Target, a Bacteroidota polymerase/histidinol phosphatase N-terminal domain-containing protein: MNYSKNKEDGLTIFRADLHVHTCLSPCGSLDMSPVRIIEEARQKHIDILGITDHNSTRQCKEIMDLGHKAGIAVWGGAEINTREEVHCLALFDDLKALDAFQQWLDRWLPVVKNKPDYFGHQVWVDEKENILGVEDRLLIVALDRSMEQTYEEVHRLGGVFIPAHINRKSNSLISQLGFVATDIKADALEISPETKKEVIKQMRWAEIKPVIAGSDAHYPEQLGTGITLLKMNNSSLNEFKKALNGVRGRTVLAIIDI

Starting binder, a nanobody, numbered sequentially: QVQLQESGGGLVQAGSSLRLACAATGSSDFLIGMGWYRQAPGKQRGMVAIIYYDDSTVYADSVKGRFTISRDNAKNTVYLQMNSLKPEDTATYYCHAVYFRPTESGHETLNYWGQGTQVTVSS

Modelled complex:
């Protein structure tokens, strides 16, 4: 049964996968095209997608357009690799904010050449899978901006900032900085979806910030392997901000692994 | 197993120079970049300089123009030439390496750290 069909207190339960890579990401499958992602989301009853390629938003518009037609909300953004080598999600639901953020990314991404035969291709495509562009700079390197500087820019543009897979052994808050600071500048914390609830409780991460899960999908079959259940009035990013702050019954209801 | 061995630290007076070295061993994965971070007592670790496989470099603003990172491909070794040292450069300096590894479920970037070498700059 799909939670999105249930209403509680006049609010709807939405199934969200907020951490999805596309064919633009060097580690991503070329099969992760806009059409394929939307079809997988439909088949898996996902109501909300977060499109978060490494250090780039360029694929987001095409998926947002297809999602609109398919009745699937798409929040565009990026998985930022900060100067500290910490992965963080930035999410927006507005094309103007996405364009401004892309310009900021272009300014701060170091000029390190991609090697497509080794790292993979970095292309974004239209709904017919025609190539719209190629990113020649390696997208997986760290930006020349700190985690705090990135938080400030994301918030200046009205977005949501979430340190990713904080408990992973590489490119995470814990691996790079040692612990989750109680005064961390973040809107939520993403954990790996296989993380046991006992670990989350023992480490008391939810007492610091709301906890979400995402799939970190790079292949179509991985989509939906990390689901966050959101209780909200609608599928907008503004409602997500209210859910992260517990406004009038809105909340992160649960996280679900495969 | 990846090991990063730092050397070249020490105690010097302000205005002096030091050269740090870091040798990487133990992996056949693709080395994306190597660099240096530093940590002073009571502060978080901060990036100092990074050199990538294509010889491009990034520096922290506080060291631009004074520090130079370079590498010796034949020995998987990076060097940090530190000129015009200031007391605020006093810290433990950590070598850092980032590797790329393909996997069945995607790819990984793997971060490794050296044990640290002390640099102390007296006024």

The site consisted largely of target loops. The binder's CDR1 met Tyr118 and Phe119, its CDR2 lay along the stretch from Pro110 to Lys115, and its CDR3 reached Cys27, Glu85, Ile140 and Ser170. All structures and binding outcomes here were computed, and none was measured. Each step made replacements in the template, the best design so far.

## Step 1: position 110

Leu110→Asp replaced a CDR3 residue that only grazed the target's Ser170. Predicted affinity rose, and the variant became the template. Aspartate found no lasting partner, but the binder's Glu108 gained a hydrogen bond to Ser170. A polar side chain may have suited this largely unengaged position.

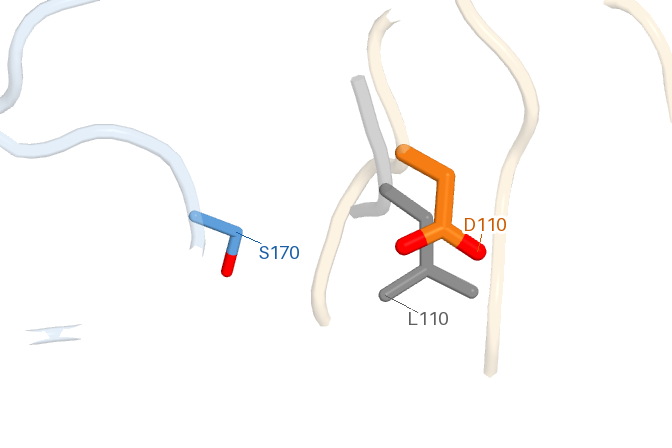
Leu110→Asp near target Ser170, with the old side chain gray, the new one orange and target residues blue. Throughout, dashed lines are the polar contacts of just the one model drawn; some don't hold up in repeat predictions, and the text doesn't count them.

## Step 2: position 107

His107→Phe altered a residue resting against the target's Cys27. The swap left a weaker predicted binder and was dropped. The new ring only brushed target Pro26, while the binder's Phe100 took up the Cys27 contact, suggesting that the two rings competed for space.

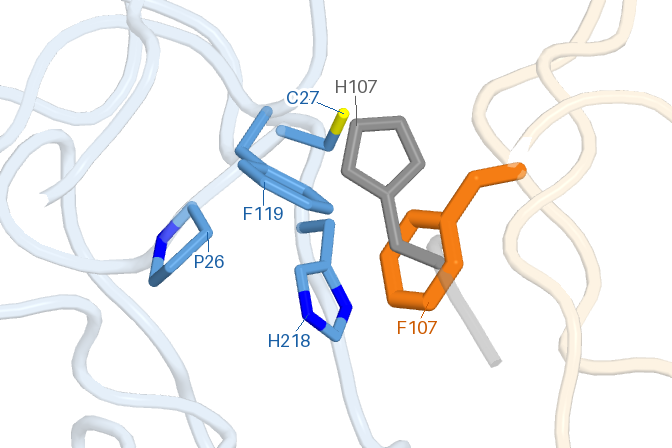
His107→Phe with target Pro26, Cys27, Phe119 and His218.

## Step 3: position 100

Phe100→Val shrank a side chain touching the target's Tyr118, Phe119 and Ile140. It came out ahead in the prediction and was kept. Valine retained Phe119 and Ile140, and the binder's His107 now reached Phe119 too. The smaller hydrophobic group probably made room for that neighbour.

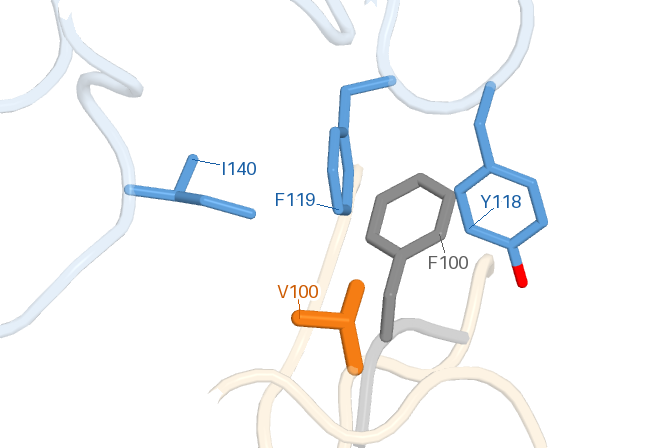
Phe100→Val with target Tyr118, Phe119 and Ile140.

## Step 4: position 109

Thr109→Ile changed a residue hydrogen-bonded to the target's Glu85 and Asn171. The variant was predicted to be a far poorer binder. Isoleucine met target Ile140 instead, the pose shifted, and CDR2 lost contacts with target Pro110 and Lys113. Both side chains are β-branched, but only threonine carries a hydroxyl, which probably anchored the loop.

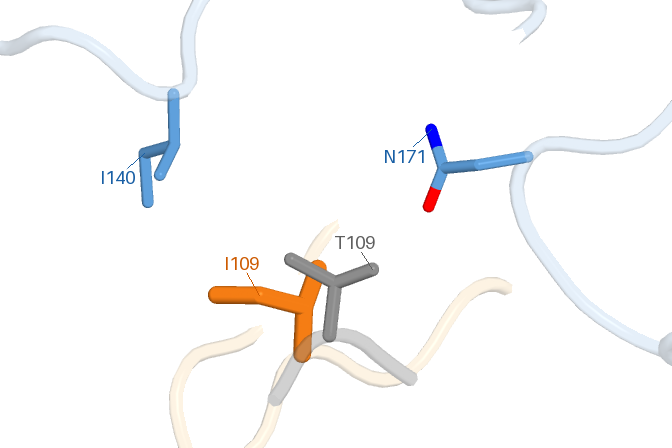
Thr109→Ile with target Ile140 and Asn171, the old binder laid onto the new pose.

## Step 5: positions 100, 105 and 110

Val100→Phe + Ser105→Asp + Asp110→Leu restored two starting residues and altered a serine at the fringe of the target's Arg168, Asp216 and His218. The modelled binder held on more loosely than the template. The pose moved, Asp105 made only glancing contacts, and the binder's His107 lost its hydrogen bond to the target's Phe119 backbone. Undoing earlier gains could explain this without implicating Asp105.

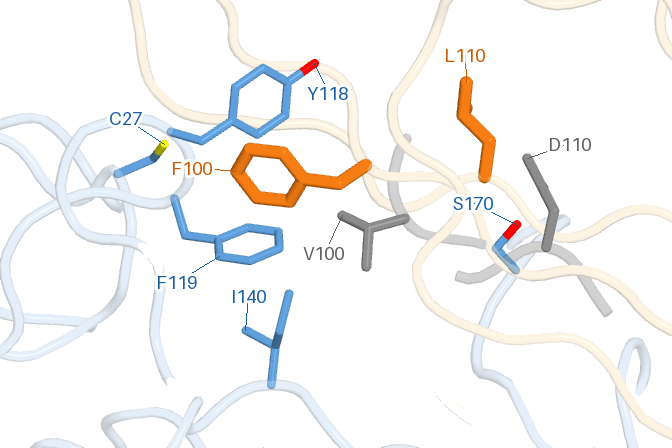
Val100→Phe and Asp110→Leu with target Cys27, Tyr118, Phe119, Ile140 and Ser170.

## Step 6: position 30

Phe30→Tyr added a hydroxyl to a CDR1 ring lying against the target's Lys115, Tyr118 and Phe119. The predicted interaction weakened sharply. Tyrosine kept only Tyr118, and the binder's Val58 left target Pro110. The longer, more polar ring may have fitted this patch poorly.

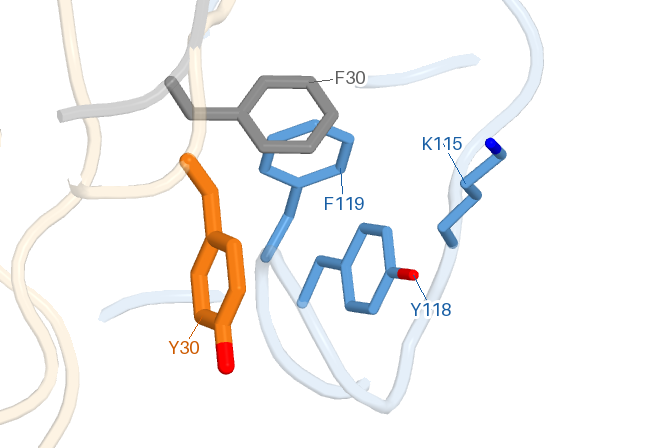
Phe30→Tyr with target Lys115, Tyr118 and Phe119.

## Step 7: positions 58, 100 and 105

Val58→Ile + Val100→Phe + Ser105→Asp changed the valine on target Pro110, the valine on target Phe119 and Ile140, and the peripheral serine. Predicted affinity stayed level, and the template stood. Ile58 additionally reached target Asp144, and Asp105 hydrogen-bonded to target Gln222 and, through its backbone, His218. The binder's His107 again lost contact with Phe119, so the bulk of Phe100 may have offset those gains.

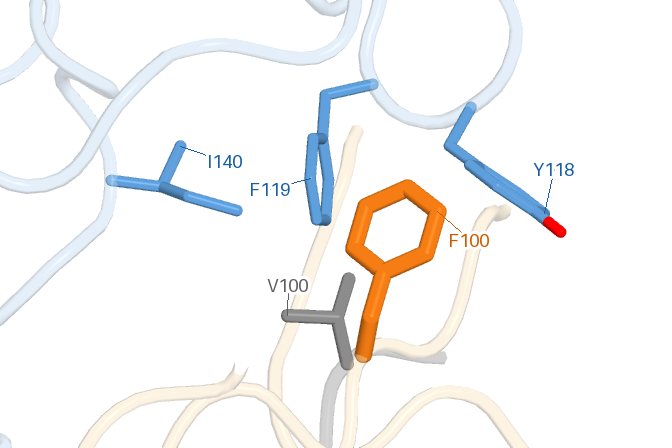
Val100→Phe with target Tyr118, Phe119 and Ile140.

## Step 8: positions 52, 58 and 100

Tyr52→Ile + Val58→Thr + Val100→Tyr replaced two CDR2 residues touching target Pro110, the tyrosine also touching Val112, along with the valine on target Phe119 and Ile140. The result was a much weaker predicted binder. Tyr100 made extensive contacts, but the pose shifted, and CDR2 lost Pro110 and its hydrogen bonds to the target backbone at Val111 and Lys113. Local gains apparently could not repay a displaced CDR2, though no single replacement could be blamed.

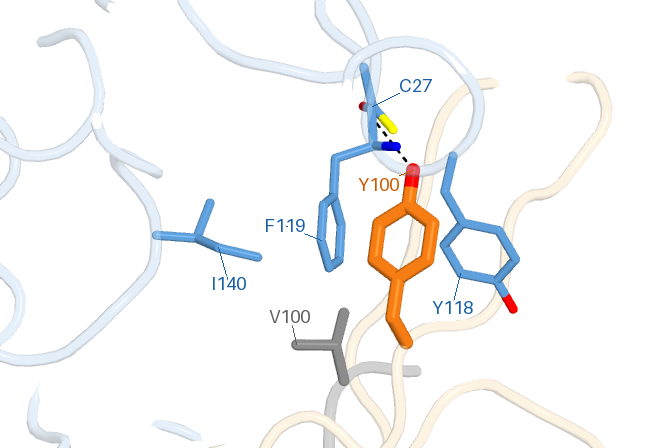
Val100→Tyr with target Cys27, Tyr118, Phe119 and Ile140.

## Step 9: position 101

Arg101→Thr removed a CDR3 side chain that only skimmed the target's Ser170. The variant fell far behind the template in the prediction. Threonine made no stable contact, and the binder's Val58 lost target Pro110. The contacts did not explain so large a drop; arginine may have supported the loop's shape.

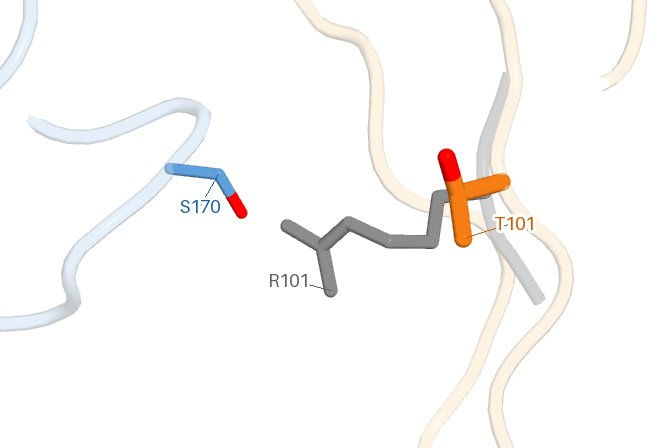
Arg101→Thr near target Ser170.

## Step 10: positions 30, 106 and 111

Phe30→Met + Gly106→Leu + Asn111→Thr changed the CDR1 ring, a glycine close to target Cys27 and His218, and an asparagine that touched target Glu85 and hydrogen-bonded to Gln176. The model indicated a far poorer binder. Met30 lost target Lys115, Thr111 had no regular partner, and although Leu106 met Cys27, the binder's Val100 and His107 both left target Ile140. Losing glycine's flexibility might have distorted CDR3, but the effects were not separated.

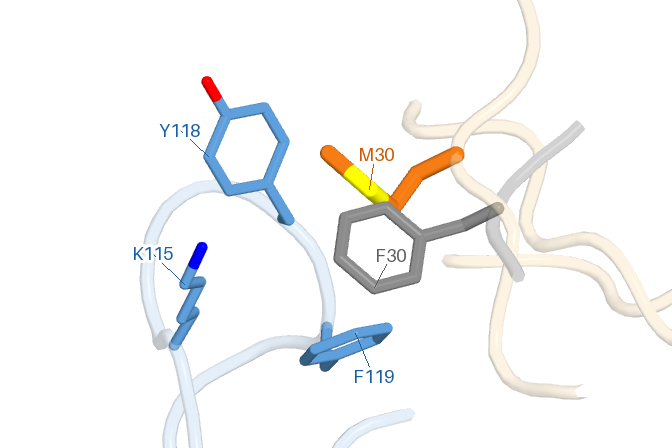
Phe30→Met with target Lys115, Tyr118 and Phe119.

## Step 11: positions 30, 53 and 101

Phe30→Gln + Tyr53→Phe + Arg101→Phe altered the CDR1 ring, the arginine near target Ser170, and a tyrosine that touched target Val112 and Phe119 and hydrogen-bonded to the Lys113 backbone. The predicted hold was far looser. The complex could not be modelled reliably, so no new contacts could be read and the cause remained open.

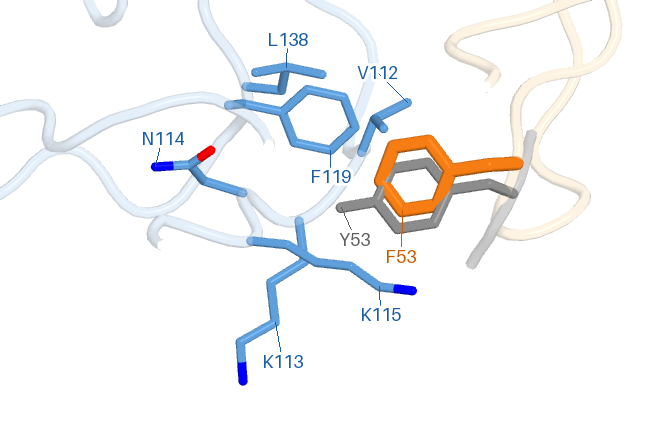
Tyr53→Phe with target Val112, Lys113, Asn114, Lys115, Phe119 and Leu138.

## Step 12: positions 58, 105 and 107

Val58→Ile + Ser105→Asp + His107→Phe changed the valine on target Pro110, the peripheral serine, and a histidine by then touching target Cys27, Phe119 and Ile140. The predicted interaction strengthened, and all three replacements entered the template.

Ile58 and Asp105 repeated their contacts from step 7, while Phe107 spanned the target's Pro26, Cys27, Tyr118, Phe119 and Ile140. In step 2, alongside Phe100, the same ring had found almost nothing. This hydrophobic patch seemed to accommodate one phenylalanine from CDR3, better placed at 107 with valine at 100, although the gain belonged to the three replacements together.

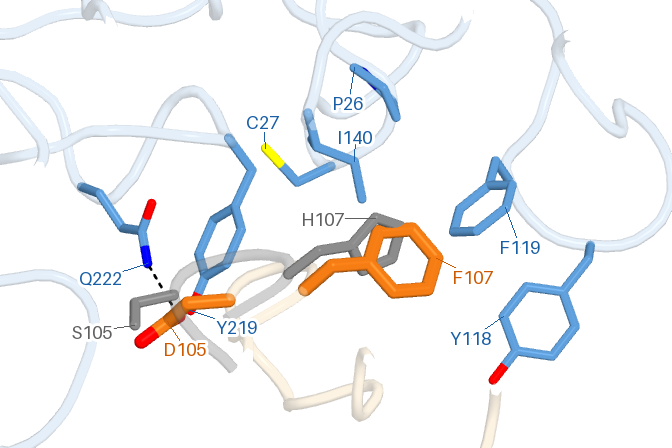
His107→Phe and Ser105→Asp with target Pro26, Cys27, Tyr118, Phe119, Ile140, Tyr219 and Gln222.

## Step 13: position 98

Val98→Gln replaced a small CDR3 side chain resting on the target's Glu85. Predicted affinity fell steeply. Glutamine hydrogen-bonded to Glu85, but the binder's Thr109 lost its own bond to that residue, and Ile58 left target Asp144. The new bond probably displaced a more useful one.

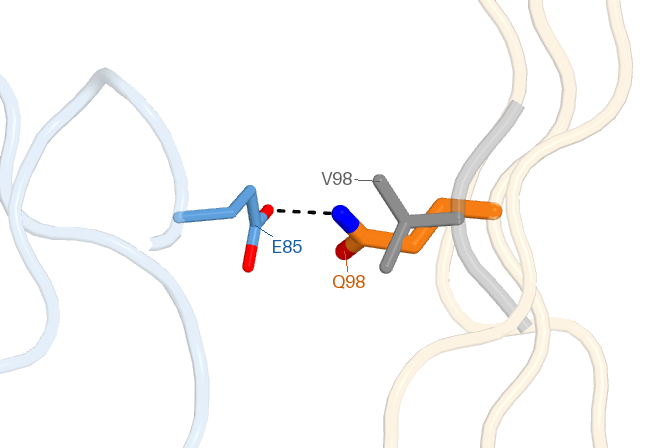
Val98→Gln with target Glu85.

## Step 14: position 30

Phe30→Val removed the ring from the target's Lys115, Tyr118 and Phe119. The swap left a binder predicted to be about equally good, and the template was unchanged. Valine touched only Tyr118, but the binder's Tyr53 picked up target Lys115, Phe119 and Leu138. A small nonpolar residue apparently allowed this neighbour to compensate.

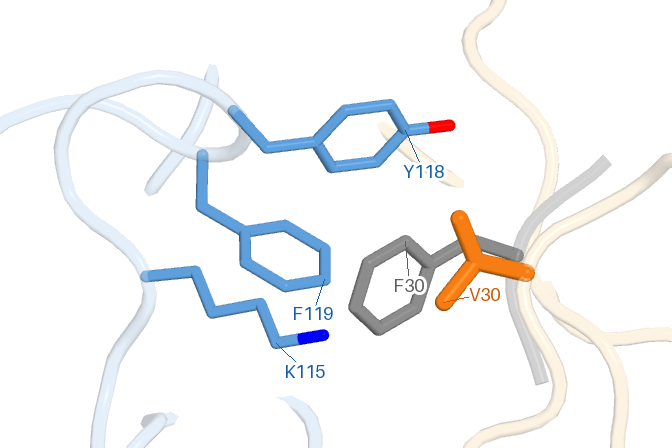
Phe30→Val with target Lys115, Tyr118 and Phe119.

## Step 15: positions 30, 53 and 106

Phe30→Tyr + Tyr53→His + Gly106→Leu changed the same ring, the tyrosine engaging target Val112 and Lys113, and the glycine near target Cys27. The variant came out far behind in the prediction. His53 kept the hydrogen bond but lost Val112, and Leu106 met target His218. Tyr30 retained phenylalanine's contacts this time, so lost packing at that position could not account for the result.

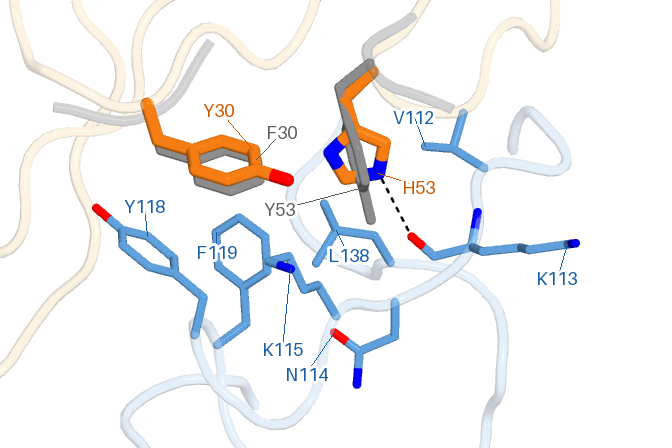
Tyr53→His and Phe30→Tyr with target Val112, Lys113, Asn114, Lys115, Tyr118, Phe119 and Leu138.

## Step 16: positions 58, 100 and 111

Ile58→Thr + Val100→Phe + Asn111→Thr replaced residues touching, respectively, the target's Pro110 and Asp144, Phe119 and Ile140, and Glu85. The variant was predicted to bind far more poorly, and was set aside. Thr58 hydrogen-bonded to Asp144, but the pose shifted and all three positions lost partners: Pro110, Ile140 and Glu85. Crowding between the binder's Phe100 and Phe107 may have contributed.

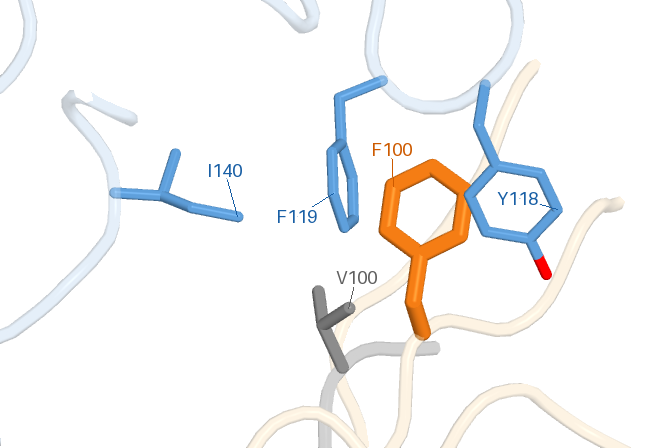
Val100→Phe with target Tyr118, Phe119 and Ile140.

## The resulting design

The best design was the template from step 12, carrying Val58→Ile + Phe100→Val + Ser105→Asp + His107→Phe + Leu110→Asp. Its interface was modelled with confidence, and it was predicted to bind far better than the starting nanobody.

Final sequence: QVQLQESGGGLVQAGSSLRLACAATGSSDFLIGMGWYRQAPGKQRGMVAIIYYDDSTIYADSVKGRFTISRDNAKNTVYLQMNSLKPEDTATYYCHAVYVRPTEDGFETDNYWGQGTQVTVSS

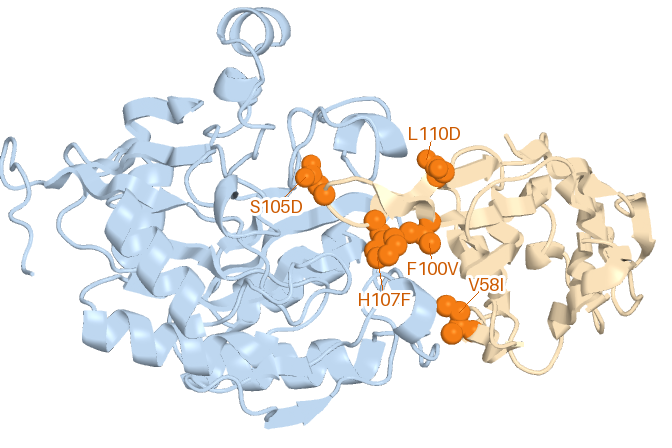
The final complex, with the target pale blue, the binder pale orange and the side chains that differ from the start as orange spheres.

The predictions favored a binder that covered the target's hydrophobic patch around Cys27, Tyr118, Phe119 and Ile140 with an aromatic ring at 107, a small nonpolar residue at 100, and phenylalanine or valine at 30. In CDR2, they favored Tyr52 and a branched hydrophobic residue at 58 against target Pro110, with Tyr53, Asp54 and Ser56 hydrogen-bonding to the target backbone. On the polar side, the preferred design placed Thr109 between target Glu85 and Asn171, with compact Val98 and Asn111 against Glu85, Glu108 at Ser170 and Asp105 at Gln222. Arg101 and Asp110 were favored despite little direct contact.

The predictions argued against large rings at both 100 and 107, tyrosine at 30, and either removing the hydroxyl at 109 or competing with it from 98. Replacements at 52, 53, 106 and 111, and threonine at 58, fared badly too, but were tried only in combinations. An added contact was no assurance of better predicted binding when it cost the neighbours theirs.